Editing a minibinder against an ArsR/SmtB family transcription factor

The target, a metalloregulator of the ArsR/SmtB family from a Myxococcota bacterium, had this sequence: MAGFDDLEYPAGVFKALSHAVRLYIMERLSEKDYCVQELTALIGYDISTVSKHLSVLKSAGLICSRRDGNCIYYSLKATCVTGFVSCIRAMNEKNTDSPDSCMCKTCDSED

The starting design was a 93-residue minibinder: GLSSKSKRRLRRKAEEFAEEHAKEAKSPFFKTFIRLMMLTFVKMVNEDGGEDVPFLINILENLKSKSKGRRRRIIKKMINSFNELMKFVKKNQ

The two are predicted to dock like this:
Amino acid sequence: MAGFDDLEYPAGVFKALSHAVRLYIMERLSEKDYCVQELTALIGYDISTVSKHLSVLKSAGLICSRRDGNCIYYSLKATCVTGFVSCIRAMNEKNTDSPDSCMCKTCDSED
Amino acid sequence: GLSSKSKRRLRRKAEEFAEEHAKEAKSPFFKTFIRLMMLTFVKMVNEDGGEDVPFLINILENLKSKSKGRRRRIIKKMINSFNELMKFVKKNQ
């Protein structure tokens, strides 16, 4: 039964992305690098809570960090993930009436 | 949480559902998607206690609402499988 073994890493990625705050962080980091203080101000939670979310994303290999002056800056490592988040957002918002949403169209062409 | 034995049983049950649903799909991409979602569920429960499972189910519900035919039926079965697996989890805690 080899069906799950090839998917351990991507499943860990989806688990890490399964939180609204972490998705928000990924979208912000797709625009530019941020330090933890800037992300905390944007999110409105305390710095320890935000740092915990950053740690989950970093452990999943989605972001990386560097020290730059007085701050620890975070940058997007897995840029392809933001395209996936955008697809999910578009499907939920119904910005088209067509069933040709990018995710649904590529998964199943039958019936 | 679940014992190590129950975690292995959960994974095995999820793999069985994943293969059952994947057999109905025609697209290799969708087969991989099915397996990925089932394994993600297992990892959420076994590693983190399942707190974020509702978020995963929500993604599938939204995809179901935008899907038709075979794809919609398979996504519906996946959601039902998650509910069955959660019953197993509650019974074995």
């Amino acid at each position: 039964m080899a069906g799950f073994d090839d998917l351990e890493y991507p499943a860990g990625v989806f688990k890490a992305l399964s939180h609204a705050v972490r998705l928000y962080i990924m979208e912000r980091l797709s625009e530019k690098d941020y330090c933890v203080q800037e992300l905390t101000a944007l999110i409105g939670y305390d710095i320890s809570t935000v740092s915990k979310h950053l740690s989950v994303l970093k452990s999943a290999g989605l972001i990386c960090s560097r020290r730059d002056g007085n701050c620890i800056y975070y940058s997007l490592k897995a840029t392809c993930v933001t395209g996936f988040v955008s697809c999910i957002r578009a499907m939920n918002e119904k910005n088209t009436d067509s069933p040709d949403s990018c995710m649904c169209k590529t998964c199943d062409s039958e019936d | 949480g679940l014992s190590s034995k129950s975690k292995r049983r959960l994974r095995r049950k999820a793999e069985e559902f994943a293969e059952e649903h994947a057999k109905e799909a025609k697209s290799p991409f969708f087969k991989t998607f099915i397996r990925l979602m089932m394994l993600t569920f297992v990892k959420m429960v076994n590693e983190d206690g399942g707190e974020d499972v509702p978020f995963l189910i929500n993604i599938l519900e939204n995809l179901k609402s935008k899907s038709k035919g075979r794809r919609r039926r398979i996504i519906k079965k996946m959601i039902n499988s998650f509910n069955e697996l959660m019953k197993f989890v509650k019974k074995n805690q």

The site centred on the target's N-terminal helical region, where hydrophobic Phe4, Leu7, Ala11 and Phe14 lay among charged Asp5, Glu8, Lys15 and Arg22. The binder laid its second helix along this surface, flanked by its first and third, while its fourth reached the target's C-terminal tail. All structures and changes in binding described here were predicted, not measured. Each variant was made from the best design so far, and its edits were carried forward only if it improved on that design.

The predicted affinity of the p.Arg70Leu variant, set against the starting design, came out about even. In the binder's fourth helix, Arg70 had packed against target Glu110 and formed a salt bridge with Asp111. Leucine made no lasting contact, and the pose shifted, so this bridge to the tail appeared dispensable.

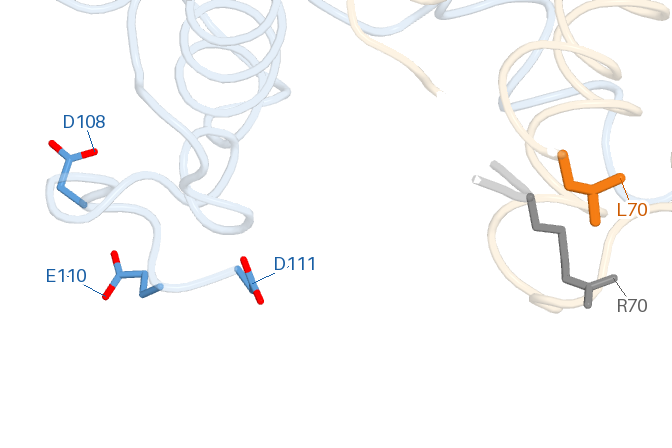
The p.Arg70Leu edit near target Asp108, Glu110 and Asp111, with the old side chain gray, the new one orange and target residues blue. Dashes in these pictures mark polar contacts in a single prediction; the description keeps to bonds found in a majority of the models.

Under p.Ser27Lys/p.Leu36Asp, predicted affinity moved downward. The binder's loop residue Ser27 had only grazed target Cys107 and Asp108, whereas Leu36, in the second helix, had rested on target Leu7, Pro10, Ala11 and Phe14. The variant could not be placed reliably. Burying a carboxylate in that hydrophobic patch was the likelier cause, although the edits were not separated.

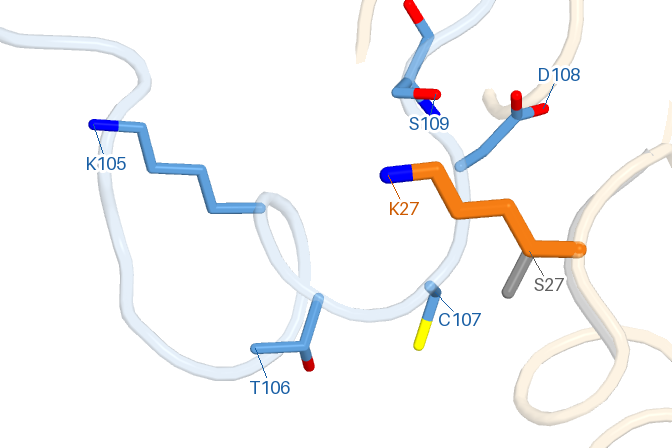
The p.Ser27Lys edit near target Cys107 and Asp108, with the variant laid onto the earlier pose.

The p.Phe29Lys/p.Arg35Leu variant was predicted to bind more tightly than the best design so far. In the binder's second helix, Phe29 had packed on target Cys107, and lysine instead formed a salt bridge with target Glu110. Arg35 had touched only target Gly3, while leucine also reached Phe4 and Leu7. Each new side chain suited its neighbours, so either could have helped. Both edits were carried forward.

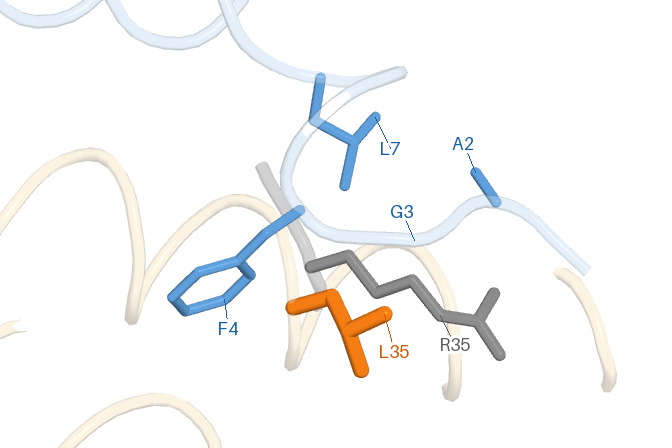
The p.Arg35Leu edit beside target Gly3, Phe4 and Leu7.

Swapping in p.Leu36Tyr/p.Glu47Ser left a much weaker predicted binder. Binder Leu36 had filled the patch between target Leu7 and Phe14, and Glu47, further along the same helix, had paired with target Lys15. No dependable pose emerged. Tyrosine may have crowded the patch, and serine had no charge to offer the lysine.

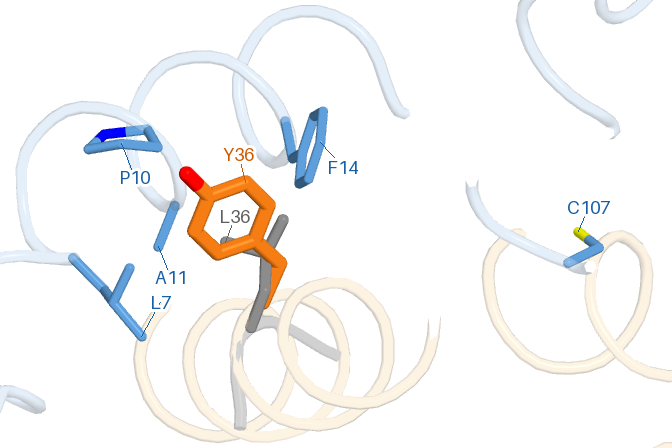
The p.Leu36Tyr edit among target Leu7, Pro10, Ala11 and Phe14.

Once p.Ile59Val was introduced, predicted binding became neither tighter nor weaker. Ile59, in the binder's third helix, had just brushed target Ile88 and Lys105, and the shorter valine kept no regular contact. So marginal a contact seemed to contribute little at this stage.

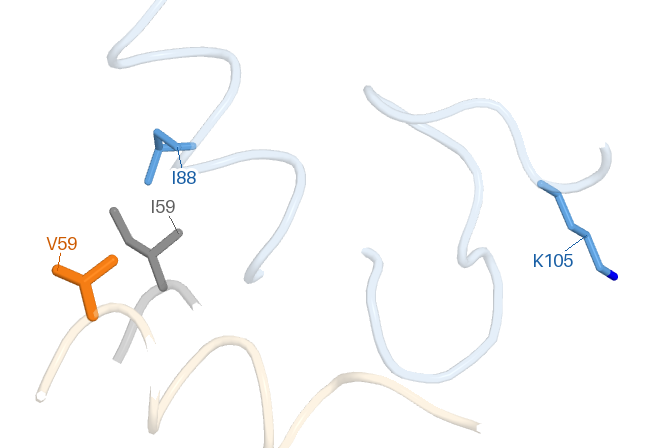
The p.Ile59Val edit near target Ile88 and Lys105.

The computed affinity of the p.Asp48Thr variant came out level with the best design so far. Asp48, in the binder's second helix, had formed a salt bridge with target Lys15, and threonine offered a hydrogen bond instead. Binder Glu47 lost its hold on that lysine while Asp52 gained a bridge to it, suggesting that neighbouring acids could substitute for one another.

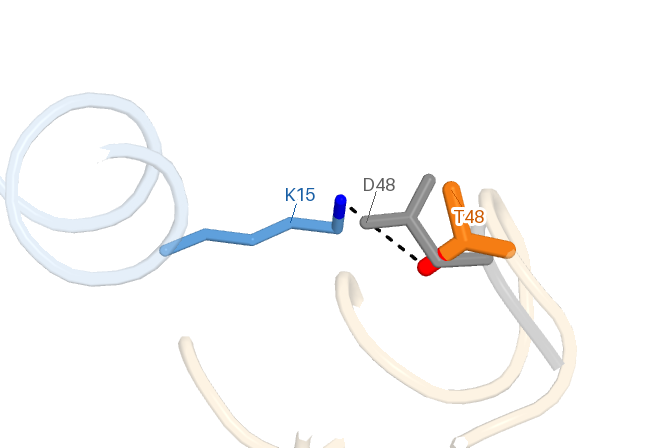
The p.Asp48Thr edit beside target Lys15.

With p.Leu39Met/p.Met44Trp, predicted affinity fell steeply. In the binder's second helix, Leu39 had packed against target Phe4, Leu7, Glu8 and Ala11, and Met44 against target Lys15. The modelled complex became unreliable. Flexible methionine may have fitted less snugly than branched leucine, or tryptophan may have been too large for the space beside the lysine.

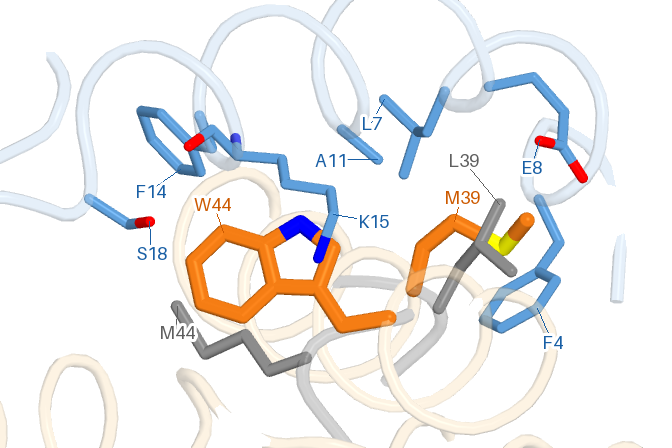
The p.Leu39Met/p.Met44Trp edits along target Phe4, Leu7, Ala11 and Lys15.

The p.Glu47Asp/p.Lys66Arg variant was expected to bind less tightly than the best design so far. The shorter acid at binder position 47 kept the salt bridge to target Lys15, although binder Asp48 no longer packed there. In the third helix, Lys66 had hydrogen bonded to the backbone of target Lys94 and packed on Asn95, whereas arginine merely skimmed Asn95 and Thr96. Preserving charge had not preserved every contact, which may explain the decline.

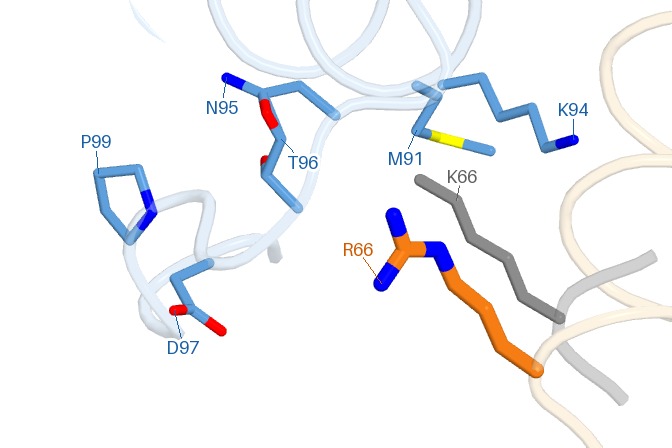
The p.Lys66Arg edit near target Lys94, Asn95 and Thr96.

Substituting p.Met37Lys/p.Arg71Asp made the binder far weaker in prediction. Met37, in the binder's second helix, had lain against target Phe14, while Arg71, in the fourth, by then had no persistent partner. The variant found no convincing pose. Lysine would have put a charge against a hydrophobic surface, and aspartate might have been repelled by the target's acidic tail.

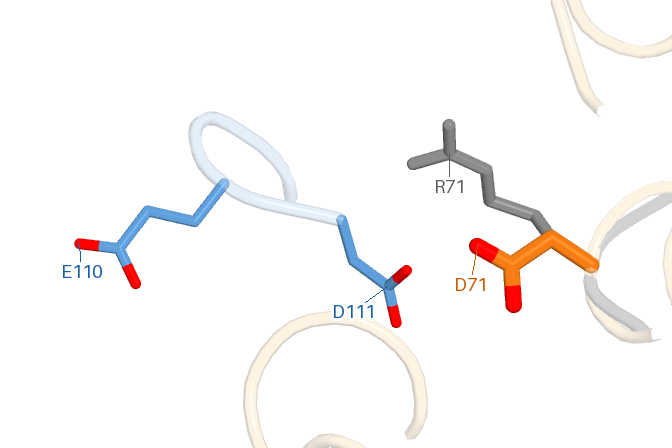
The p.Arg71Asp edit near target Glu110 and Asp111, with the variant laid onto the earlier pose.

After p.Thr32Ile/p.Asp48Glu was introduced, predicted binding became much weaker. In the binder's second helix, Thr32 had lightly touched target Ala2 and Leu7, and Asp48 had paired with target Lys15. No trustworthy pose remained. Both replacements were larger and might have caused crowding, but the earlier contacts did not readily explain so great a loss.

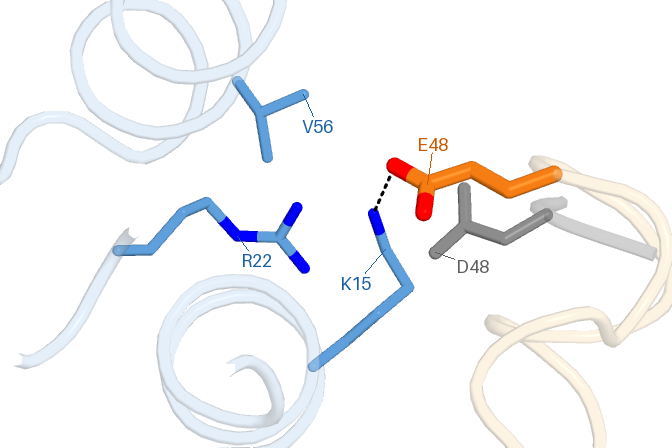
The p.Asp48Glu edit near target Lys15, Arg22 and Val56.

The predicted affinity of the p.Leu36Met/p.Lys43Glu variant came out far behind the best design so far. Binder Leu36 had occupied the patch by target Phe14, and Lys43, two turns along, had bridged to target Glu8 and packed on Ala11 and Lys15. The variant could not be positioned with confidence. The charge reversal would have set acid against acid, although methionine may also have packed poorly.

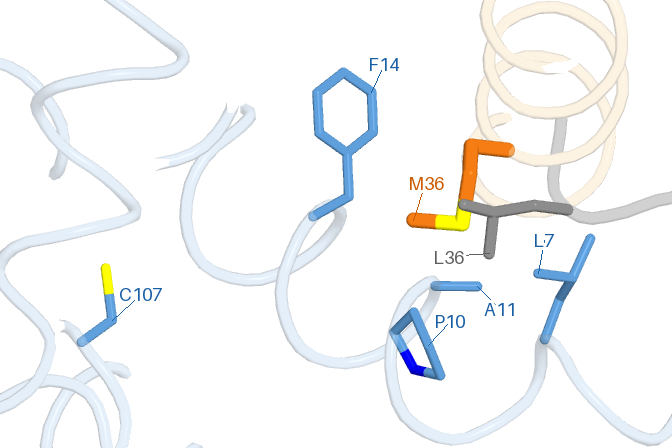
The p.Leu36Met edit among target Leu7, Pro10, Ala11 and Phe14.

Under p.Ala18Trp, computed affinity dropped sharply. Ala18, in the binder's first helix, had packed against target Phe4, and with tryptophan no reliable pose was found. This single edit suggested that there was room for a methyl group here but not for an indole ring.

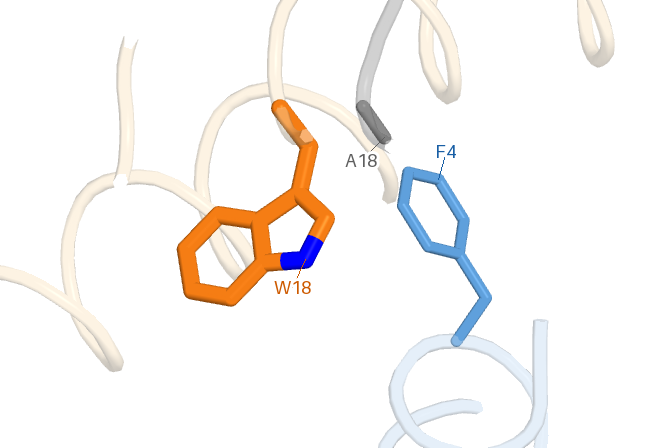
The p.Ala18Trp edit beside target Phe4.

The p.Phe41Leu variant was predicted to bind far more tightly than the best design so far. Neither side chain at this position in the binder's second helix made lasting contact with the target. Yet binder Phe55, in the third helix, gained packing against target His19, Ile88 and Asn92, while Glu47 stopped packing on target Lys15. The smaller residue may have let the binder's helices settle differently, improving the fit indirectly. The edit was carried forward.

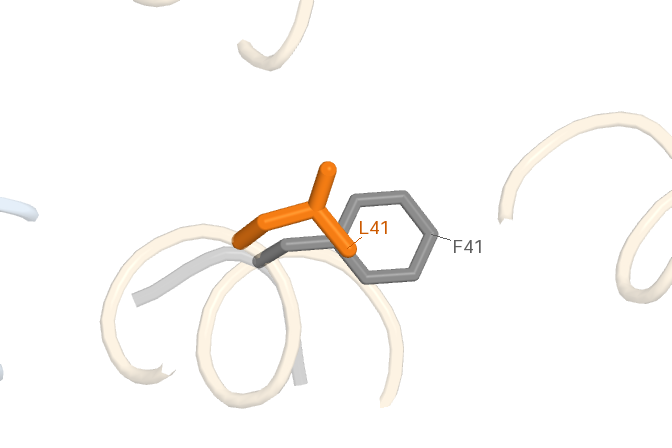
The p.Phe41Leu edit, with no target residue near enough to draw.

Swapping in p.Leu56Tyr/p.Arg71Trp left a weaker predicted binder. Leu56, in the binder's third helix, had packed on target Phe14, but tyrosine only grazed target Ser18. Tryptophan gave up the faint contacts of binder Arg71 with target Cys107 and Asp111. The pose shifted, separating binder Ala18 from target Phe4 and binder Phe55 from target Ile88. One or both aromatic rings may have been too bulky for the earlier fit.

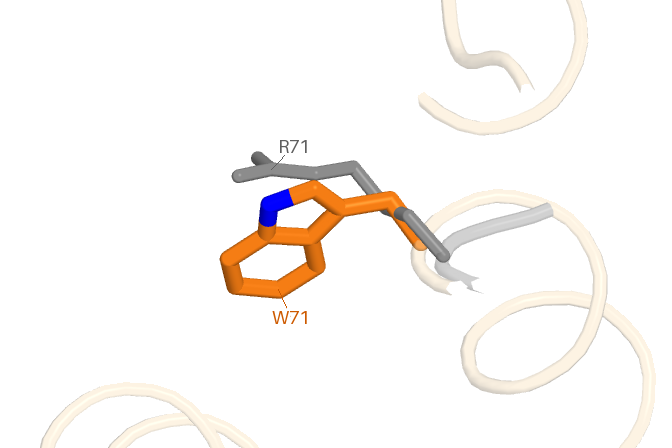
The p.Arg71Trp edit, with the old binder laid onto the new pose and no target residue near enough to draw.

Once p.Glu15Lys/p.Glu16Lys was introduced, predicted binding became tighter. In the binder's first helix, the new Lys15 kept the packing of Glu15 on target Phe4 and added a salt bridge to target Asp5. Position 16 had no steady partner before or after. Binder Arg11, Ala14 and Met38 lost their packing on target Phe4, but better charge matching with the target's acidic N-terminal region plausibly outweighed this. Both edits were carried forward.

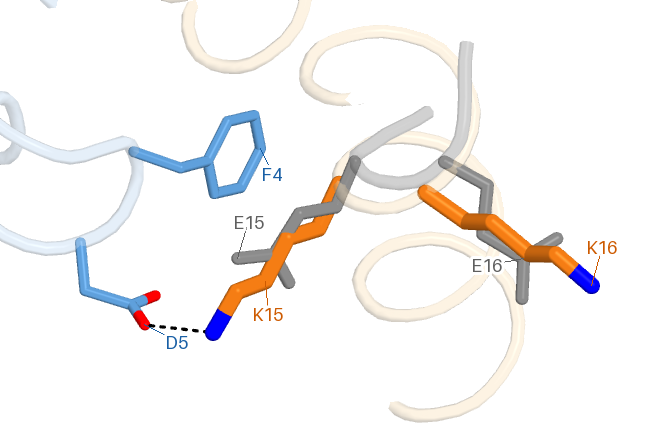
The p.Glu15Lys/p.Glu16Lys edits near target Phe4 and Asp5.

The modelled affinity of the p.Lys31Tyr/p.Gly69Tyr variant came out well behind the best design so far. Lys31, in the binder's second helix, had packed on target Met1, while the loop residue Gly69 had no regular partner. Neither tyrosine engaged the target. The pose shifted, adding contacts with target Met91 and Cys102 but breaking the salt bridges from binder Arg11 to target Glu8 and binder Lys15 to target Asp5. Replacing a loop glycine may also have strained the backbone.

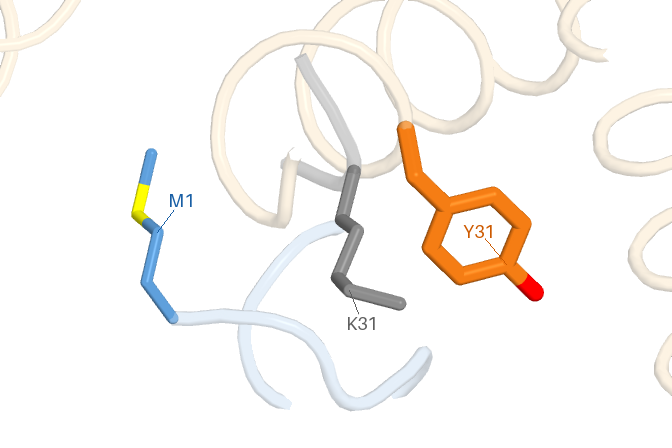
The p.Lys31Tyr edit near target Met1.

With p.Phe33Ala/p.Leu35Phe, predicted affinity declined. In the binder's second helix, Phe33 had scarcely reached target Thr106, and alanine lost that contact. Phenylalanine at position 35 kept target Gly3 and Phe4 but, like the original arginine, missed Leu7. Leucine may have fitted this corner better, though removing the ring at position 33 could also have loosened the binder's own packing.

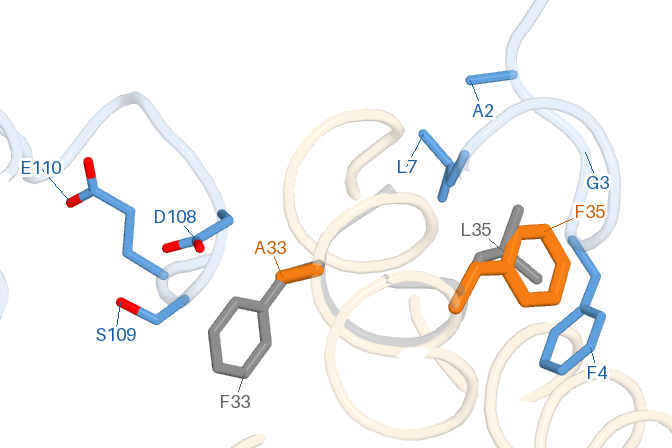
The p.Phe33Ala/p.Leu35Phe edits, with target Gly3, Phe4, Leu7 and Asp108 to Glu110.

The p.Asn62Gln variant was computed to bind less tightly than the best design so far. Asn62, in the binder's third helix, had hydrogen bonded to the backbone of target Met91, Asn92 and Glu93. Glutamine retained only the packing on target Lys94, and binder Ile59 lost contact with target Asn92. The extra methylene apparently carried the amide out of register with the backbone.

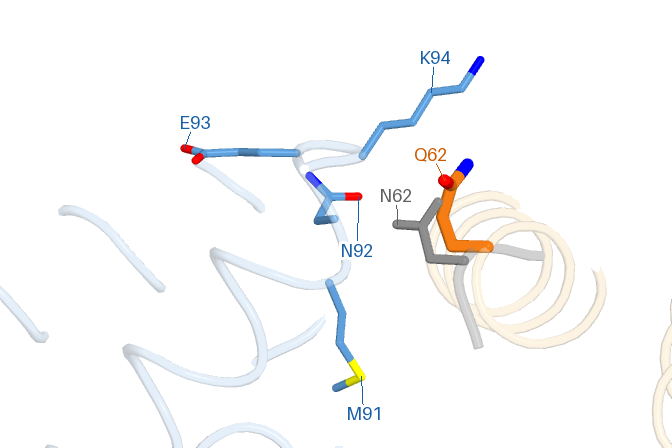
The p.Asn62Gln edit beside target Met91, Asn92, Glu93 and Lys94.

Substituting p.Phe55Leu/p.Leu56Arg left a far weaker predicted binder. In the binder's third helix, Phe55 had spanned target Ser18, His19, Leu23, Ile88 and Asn92, and Leu56 had packed on target Phe14. No credible pose was obtained. Leucine would have covered less surface than the ring, and arginine would have brought charge into a hydrophobic contact, so either could have contributed.

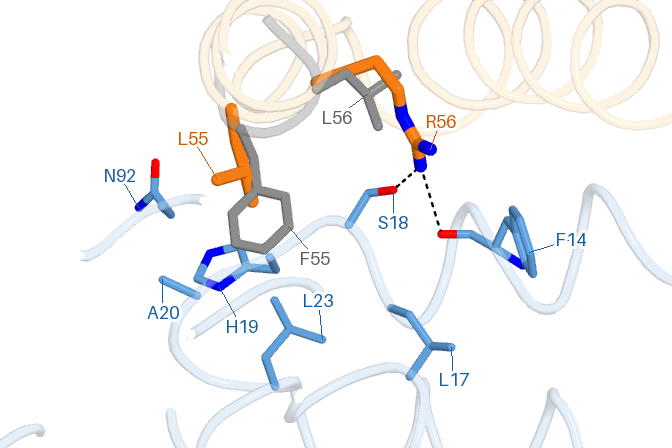
The p.Phe55Leu/p.Leu56Arg edits near target Phe14, Ser18, His19, Leu23 and Asn92.

The best design overall carried p.Glu15Lys/p.Glu16Lys/p.Phe29Lys/p.Arg35Leu/p.Phe41Leu and was predicted to bind far more tightly than the starting design, with a confidently modelled interface: GLSSKSKRRLRRKAKKFAEEHAKEAKSPKFKTFILLMMLTLVKMVNEDGGEDVPFLINILENLKSKSKGRRRRIIKKMINSFNELMKFVKKNQ

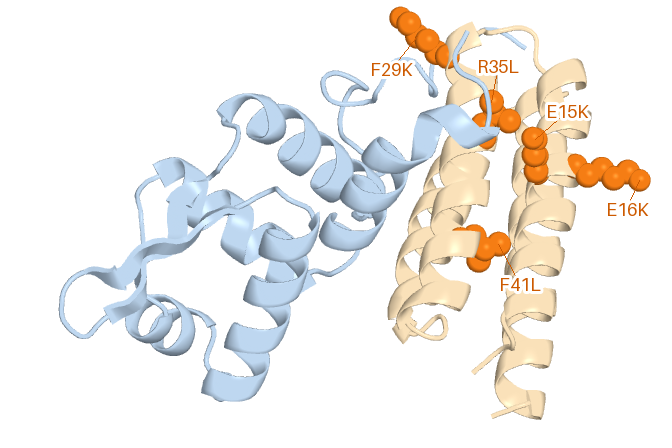
The whole final complex, with the target pale blue, the binder pale orange and the side chains that differ from the start as orange spheres.

The predictions favored a hydrophobic centre of closely fitted side chains. Binder Leu35, Leu36, Met37, Leu39 and Leu56 covered the surface formed by target Phe4, Leu7, Ala11 and Phe14, with small Ala18 against target Phe4 and aromatic Phe55 reaching target His19, Leu23 and Ile88. Behind the interface, leucine was preferred to phenylalanine at binder position 41.

Around this centre, they favored complementary polar groups: binder Arg11, Lys15 and Lys43 facing target Asp5 and Glu8, binder acids at 47, 48 and 52 facing target Lys15 and Arg22, and the short amide of binder Asn62 on the backbone of target Met91 to Glu93. Threonine was tolerated at position 48. Salt bridges to the target's tail seemed less important, since binder Arg70 was replaceable and Lys29 had lost its bridge to target Glu110 in the final model.

The changes to avoid, on these predictions, were great bulk at binder position 18 and a longer amide at 62. Paired edits also argued, less conclusively, against charged or bulky residues at 36 and 56, a charge at 37, and an acid at 43 opposite target Glu8.